The target, a cupin domain-containing protein from Phyllobacteriaceae: MTATEQFIVEDGPYALWSPARIEDMQANIWSGKVGTVLVSETETFRVWHISIAPGERLPFHRHVLDYFWTVLSNGRARSHYEGGAVRETTYCAGDTRHFSFAPGEHMVHDLENVGDETLVFVTVEMKAGKNAPLAL

The starting nanobody, numbered sequentially along its chain: QVKLQESGGGLVQPGGSLRLSCASSVPINTLLRMGWYRQAPGKQRELVAGIFRGGLTFYADSVKGRFTISRDDAKNTVFLQMNSLTTEDTAVYYCNANLGKGILSTDYWGQGTQVTVSS

Folding the sequences together gives this model.
Amino acid sequence: MTATEQFIVEDGPYALWSPARIEDMQANIWSGKVGTVLVSETETFRVWHISIAPGERLPFHRHVLDYFWTVLSNGRARSHYEGGAVRETTYCAGDTRHFSFAPGEHMVHDLENVGDETLVFVTVEMKAGKNAPLAL
Amino acid sequence: QVKLQESGGGLVQPGGSLRLSCASSVPINTLLRMGWYRQAPGKQRELVAGIFRGGLTFYADSVKGRFTISRDDAKNTVFLQMNSLTTEDTAVYYCNANLGKGILSTDYWGQGTQVTVSS
Repeated sequence: MTATEQFIVEDGPYALWSPARIEDMQANIWSGKVGTVLVSETETFRVWHISIAPGERLPFHRHVLDYFWTVLSNGRARSHYEGGAVRETTYCAGDTRHFSFAPGEHMVHDLENVGDETLVFVTVEMKAGKNAPLAL
Repeated sequence: QVKLQESGGGLVQPGGSLRLSCASSVPINTLLRMGWYRQAPGKQRELVAGIFRGGLTFYADSVKGRFTISRDDAKNTVFLQMNSLTTEDTAVYYCNANLGKGILSTDYWGQGTQVTVSS
């Protein structure tokens, strides 16, 4: 079974966001901390582990590097995006997704665990590419 | 492709005011957000203020209460009103715009306008 996603809100004025979520986005719009723990870094890669308990969230962060994740757990998450979009994703353990960015392109979002299992990912960023890595 | 042109920079005494303008080549109601960043010599570029398409604004702590960002959709222009200026505000000020497509965004930058606060 592969991960599936559904937009709750495709674009919007943030009317349903809590003040705390808005404040977190504003504080972290340039944050390159795309995971819970940076576990390895070389000249070419950054490797992150993500672990999010039920009801917890990974704060807003900015993706600028090509990357992929592999999810190691089943679960459901909700992501809020810089533009106001809200998307839910259902994950199946072993699912893997790749993302690439054109020059100057980015994605800013959070990740909230809305399921009853701990969400666990490995995320690998490739530092050689079209955009410079963000400082940590 | 979004082209941004800043204007309104200059020399001003401490305690004075300036108003920066940023004209966009595209309707600003099609942009996710616009904002102002600044860079002083030897320092990294830092956020000053931003305004989202829906009107949500945000400011760096160092300028809260002194600077106000606003927009005029009819003129495709974003403004930064800067009051109570100090020498710490001296920098090149850059206009920034974000064109959003779904969950992705692209940053566009102007060429900058110099603000110098000096007696």

The site ran from a target helix bearing I22, M25 and Q26, past a loop bearing E82, to a strand bearing E105, H106 and M107. The binder's CDR2 lay against the helix, CDR1 against the loop and CDR3 along the strand, while framework Y37 rested on target W30. All structures and changes in binding were computed, not measured.

The first round tried F52Y in CDR2, where the phenylalanine lay against target Y14, M25 and E82. Versus the starting design, it was predicted to bind better, and it was kept. The tyrosine preserved that packing and hydrogen-bonded to E82. Binder R53 lost a salt bridge to target D11, but a hydroxyl donor beside a carboxylate probably repaid the loss.

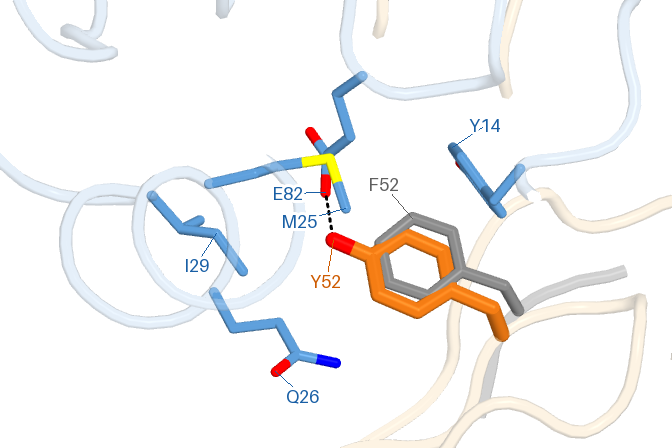
F52Y among target Y14, M25 and E82, with the old side chain gray, the new one orange and target residues blue. These views use one predicted model apiece and draw its polar contacts as dashes; only those that persist from model to model count as bonds in the text.

Round two made R33V in CDR1. The arginine had touched target I29 and paired with E82, close to the like charge of R62. The modelled grip was far looser than that of the best design so far, and R33 stayed. Valine only grazed E82, and binder F58 lost contact with target I29. The missing salt bridge was an obvious suspect, though one substitution could not show that the charge was needed.

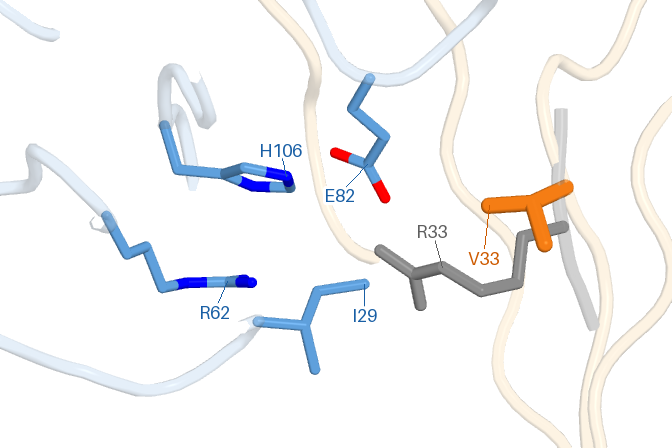
R33V beside target I29, R62 and E82.

Round three combined Y52I/F58Q/L104V/D107N. Binder Y52 had bonded to target E82, F58 had covered Q26 and I29, L104 had met F101, E105 and M107, and D107 had engaged R62 and H106. The set sharply reduced predicted affinity and was dropped. I52 retained only target Y14, V104 only E105, and Q58 gave up I29 while bonding to the Q26 backbone. N107 kept just its backbone bond to target G104. Lost packing and lost polar partners probably both contributed.

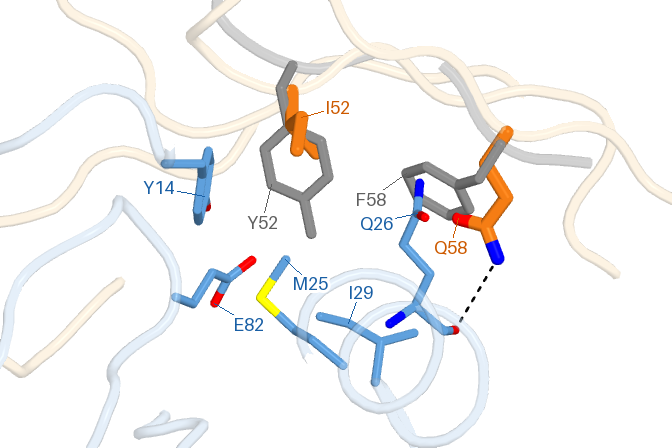
Y52I and F58Q near target Y14, M25, Q26, I29 and E82.

Round four tried G100L/L104R in CDR3. The glycine had no steady partner, and the leucine sat against target F101, E105 and M107. The computed complex was more stable, and both changes were carried forward. R104 left M107 but still lay along F101, adding a salt bridge to target E105 and a hydrogen bond to the target S100 backbone. Arginine suits such a spot, having a greasy stem and a charged tip. Binder L100 merely brushed target E82 and G83, so the arginine seemed the likelier contributor.

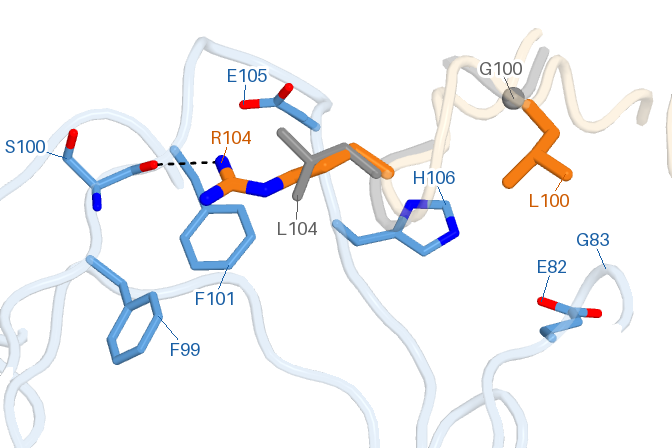
L104R and G100L with target E82, G83, S100, F101 and E105.

Round five brought Y52F/F58S/N98R/R104Y. Binder Y52 and R104 had held target E82 and E105, F58 had lain on Q26 and I29, and N98 had bonded to H106. Predicted binding was down steeply, and nothing was kept. F52 and Y104 still packed but lacked their predecessors' polar bonds, and S58 hardly reached the target. R98 paired with target E82 near the positive R62, while binder R33 lost its contacts, perhaps because the arginines competed.

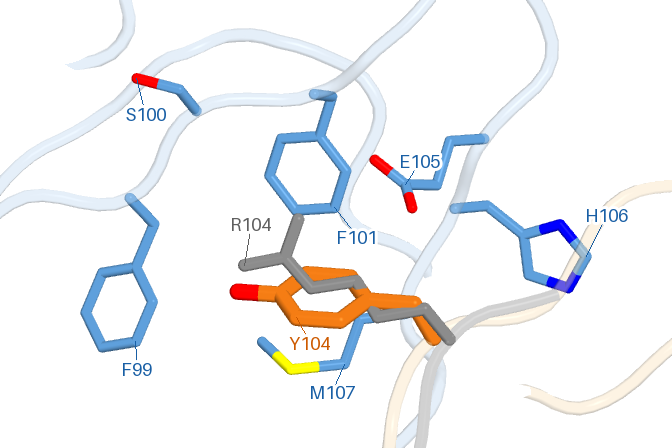
R104Y against target F101, E105 and M107.

Round six tested F58Q/L100K, replacing the ring on target Q26 and I29 and the leucine at the edge of E82 and G83. Predicted affinity was essentially unaltered, and the design stayed as it was. Q58 traded I29 for a bond to the Q26 backbone, while K100 only skimmed target E10, D11 and E82. Nearby CDR2 residues gained contacts that may have compensated. F58Q alone thus seemed an unlikely cause of the loss in round three.

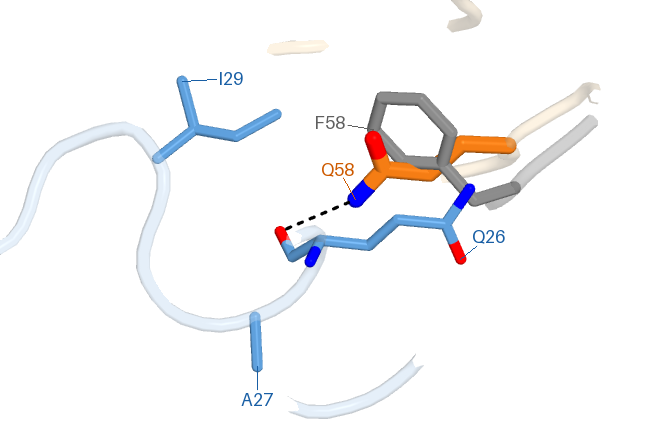
F58Q beside target Q26 and I29.

Round seven altered CDR2 with Y52F/R53I/G54S/T57I. Y52 had bonded to target E82, R53 and G54 had no lasting partners, and T57 had grazed target Q26. Versus the best design so far, the variant was expected to bind worse, and it was set aside. F52 shifted onto target M25 and I29, S54 met Y14, and neither isoleucine gained a foothold. Losing the hydroxyl at position 52 fitted the first round, although it was not isolated here.

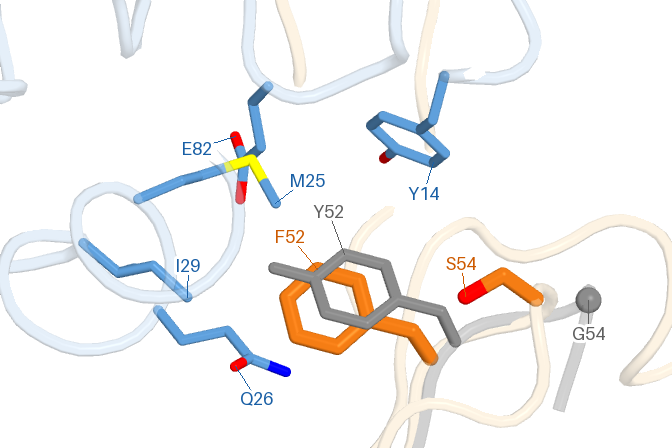
Y52F and G54S near target Y14, M25, I29 and E82.

Round eight made I103L, in a CDR3 residue seated on target F7, Y81 and M107. The modelled grip was about as tight as before, and isoleucine stayed. Leucine kept the aromatic partners and let go of M107, suggesting that this hydrophobic patch did not demand an exact shape.

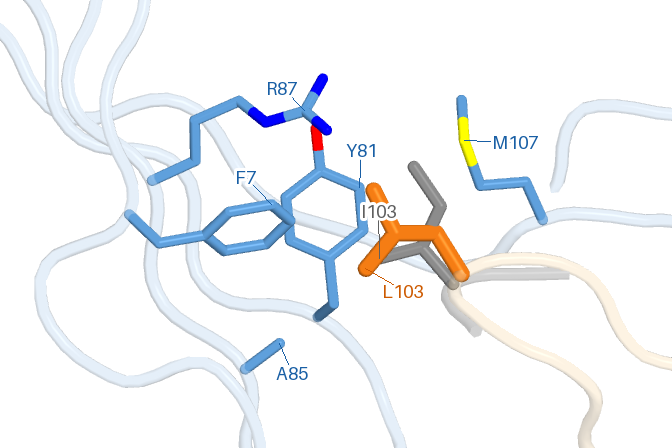
I103L against target F7, Y81 and M107.

Round nine tried R33T/G54S/N98S/S105A. Binder R33 had paired with target E82 near R62, G54 had been free, and N98 and S105 had both bonded to target H106. The combination enhanced predicted affinity, and all of it was adopted. T33 made no steady contact, S54 packed on target P13, S98 only brushed H106, and A105 kept the backbone pairing with H106. Binder L56, T57 and L100 also settled onto target I22, Q26 and G83. Closer seating may explain the gain, but no single change could claim it. The R33 salt bridge was dispensable here, so its loss did not fully explain R33V.

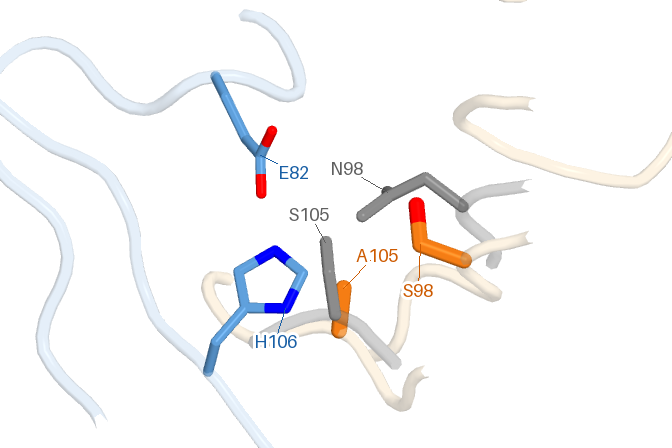
S105A and N98S beside target E82 and H106.

Round ten returned to the residue on target F7, Y81 and M107 with I103V. The complex was computed to be about as stable as before, and the change was not taken up. Valine held Y81 and touched target R87 in place of the others, again suggesting tolerance for aliphatic side chains.

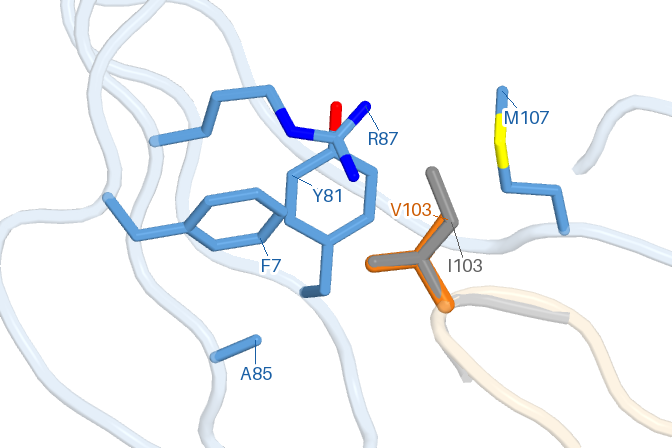
I103V among target F7, Y81, R87 and M107.

Round eleven made R104L, replacing the arginine that engaged target S100, F101 and E105. Predicted binding was down, and arginine was retained. Leucine recovered target M107 but could form neither the salt bridge nor the bond to the S100 backbone. Tested alone, this reversal supported the inference that polar contacts here were worth more than extra hydrophobic packing.

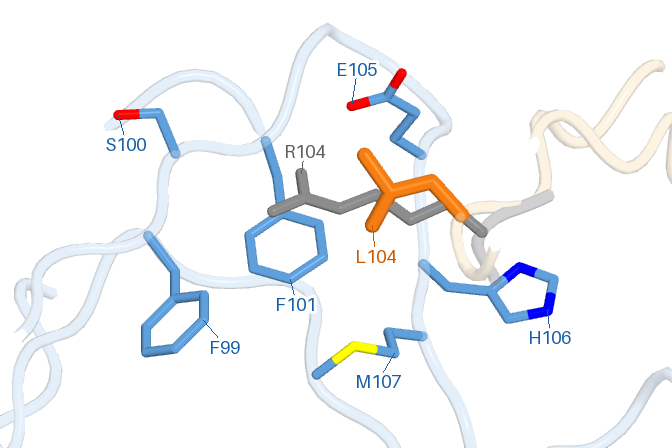
R104L near target S100, F101, E105 and M107.

Round twelve tried Y52Q, where the tyrosine now lay on target M25 and bonded to E82. Expected affinity was much the same, and tyrosine remained. Glutamine instead packed on and hydrogen-bonded to target Y14, while binder F58 picked up M25. The position seemed to reward a hydrogen-bonding side chain without insisting on a ring or on E82 as partner.

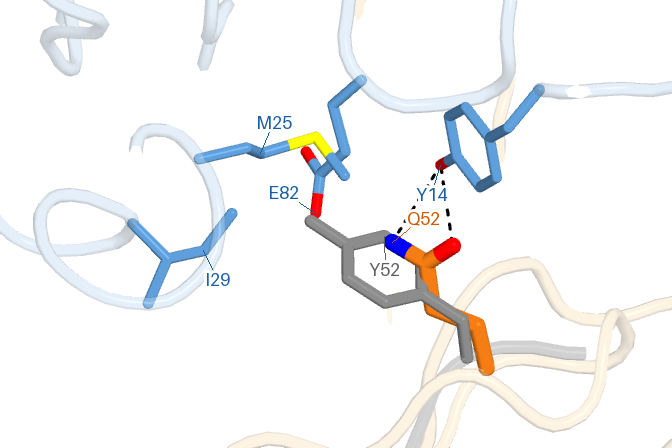
Y52Q among target Y14, M25 and E82.

Round thirteen paired T33S/I103V. The threonine had no steady contact, and the isoleucine rested on target F7, Y81 and M107. The pair was predicted to bind about as well as the best design so far and was not kept. S33 likewise found no partner, and V103 again took target Y81 and R87. Both swaps appeared to be tolerated.

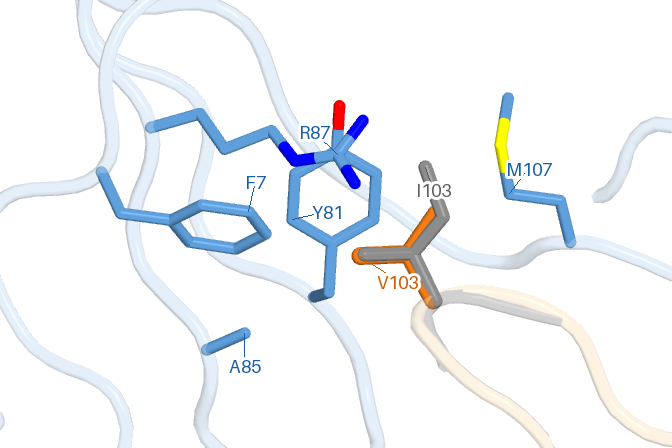
I103V with target F7, Y81, R87 and M107.

Round fourteen made L32I in CDR1, where leucine leaned on target E82. The modelled grip loosened, so leucine stayed. Isoleucine moved to target G83, which binder L100 ceased to touch. Branching nearer the backbone may have fitted this loop less well, despite the identical size.

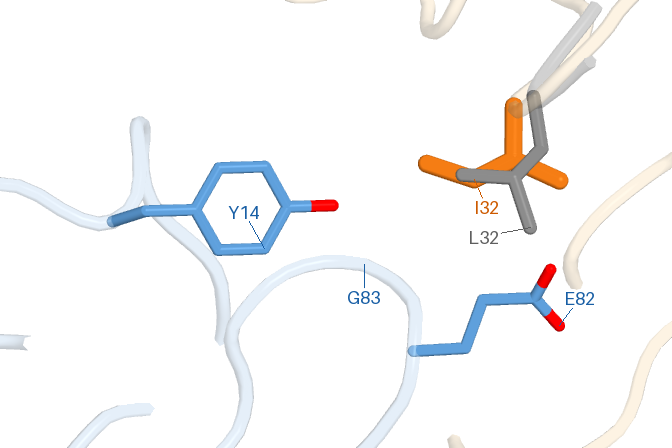
L32I beside target E82 and G83.

Round fifteen restored earlier residues with T33R/A105S. T33 had been free, and A105 had paired backbones with target H106. The change was roughly neutral for predicted affinity and was not adopted. R33 regained target I29 and E82, along with its proximity to R62, and S105 added a bond to H106. Attraction and repulsion at position 33 may have offset each other. The result pointed indirectly to G54S or N98S as the source of the gain in round nine.

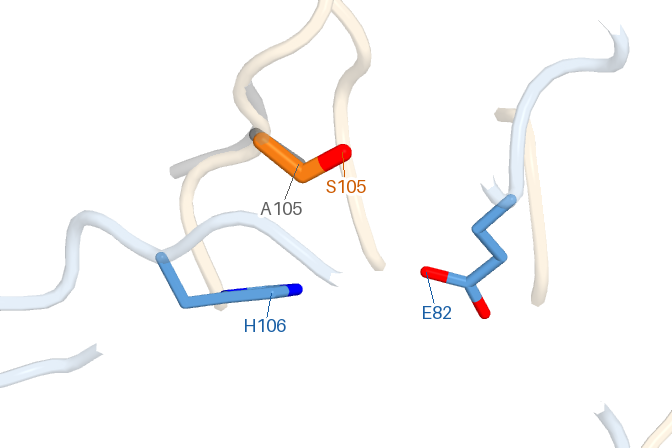
A105S near target E82 and H106.

Round sixteen combined I103D/R104L, replacing the residue on target F7, Y81 and M107 and the one paired with target E105. The computed complex was less stable, and both were discarded. D103 kept Y81 and formed a salt bridge with target R87, while L104 again offered only packing. R104L had been unfavorable alone, so the aspartate could not be blamed, but its new ion pair did not rescue the design.

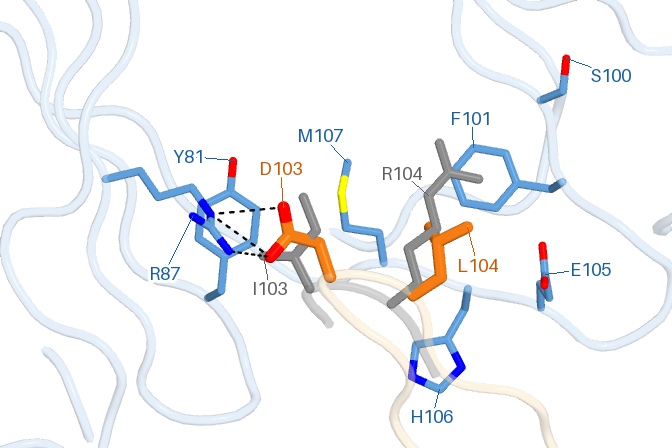
R104L and I103D with target Y81, R87, F101 and E105.

Round seventeen tried T57H/L100N/I103W/T106Q. The backbone of binder T57 had bonded to target Q26, L100 had touched G83, I103 had occupied its hydrophobic patch, and T106 had skimmed target G104 and E105. Predicted binding was down, and the set was rejected. H57 kept the backbone bond, and Q106 bonded to the backbone of target P103 and G104. N100 left G83, however, and W103 exchanged target F7 and M107 for R87. Valine had made that exchange without penalty, so the contacts did not single out a cause.

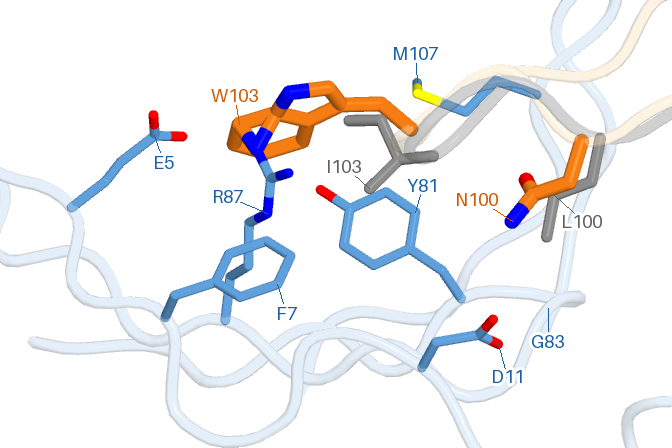
I103W and L100N near target F7, D11, Y81, G83, R87 and M107.

The best design overall was that of round nine, carrying R33T/F52Y/G54S/N98S/G100L/L104R/S105A. It was predicted to bind far better than the start, with a confidently modelled interface.

Its sequence: QVKLQESGGGLVQPGGSLRLSCASSVPINTLLTMGWYRQAPGKQRELVAGIYRSGLTFYADSVKGRFTISRDDAKNTVFLQMNSLTTEDTAVYYCNASLLKGIRATDYWGQGTQVTVSS

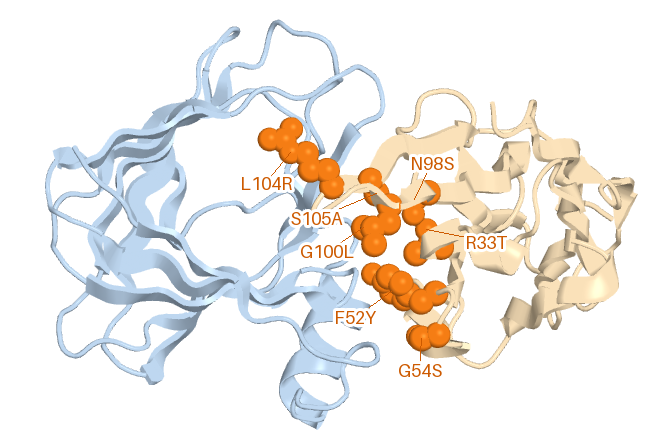
The whole final complex, with the target pale blue, the binder pale orange and side chains that differ from the start as orange spheres.

Against this target, the predictions favored arginine at binder position 104, lying on target F101 and pairing with E105. They favored a hydrogen-bonding side chain at binder 52, either tyrosine reaching target E82 or glutamine reaching Y14, and leucine at binder 32 against E82. Binder 103 accepted isoleucine, leucine or valine on target Y81. The best design also relied on its CDR3 backbone pairing with target G104 and H106, D107 facing target R62, L56 and F58 covering the helix, and Y37 on target W30, though none of these was tested alone. Serines at binder 54 and 98 were favored only as part of a group.

The changes to avoid, by these predictions, were leucine at binder 104, phenylalanine at 52, isoleucine at 32, valine at 33, and stripping packing and polar partners from several positions at once. New salt bridges did not reliably raise predicted affinity, and the one best supported came from a side chain that also packed against the target.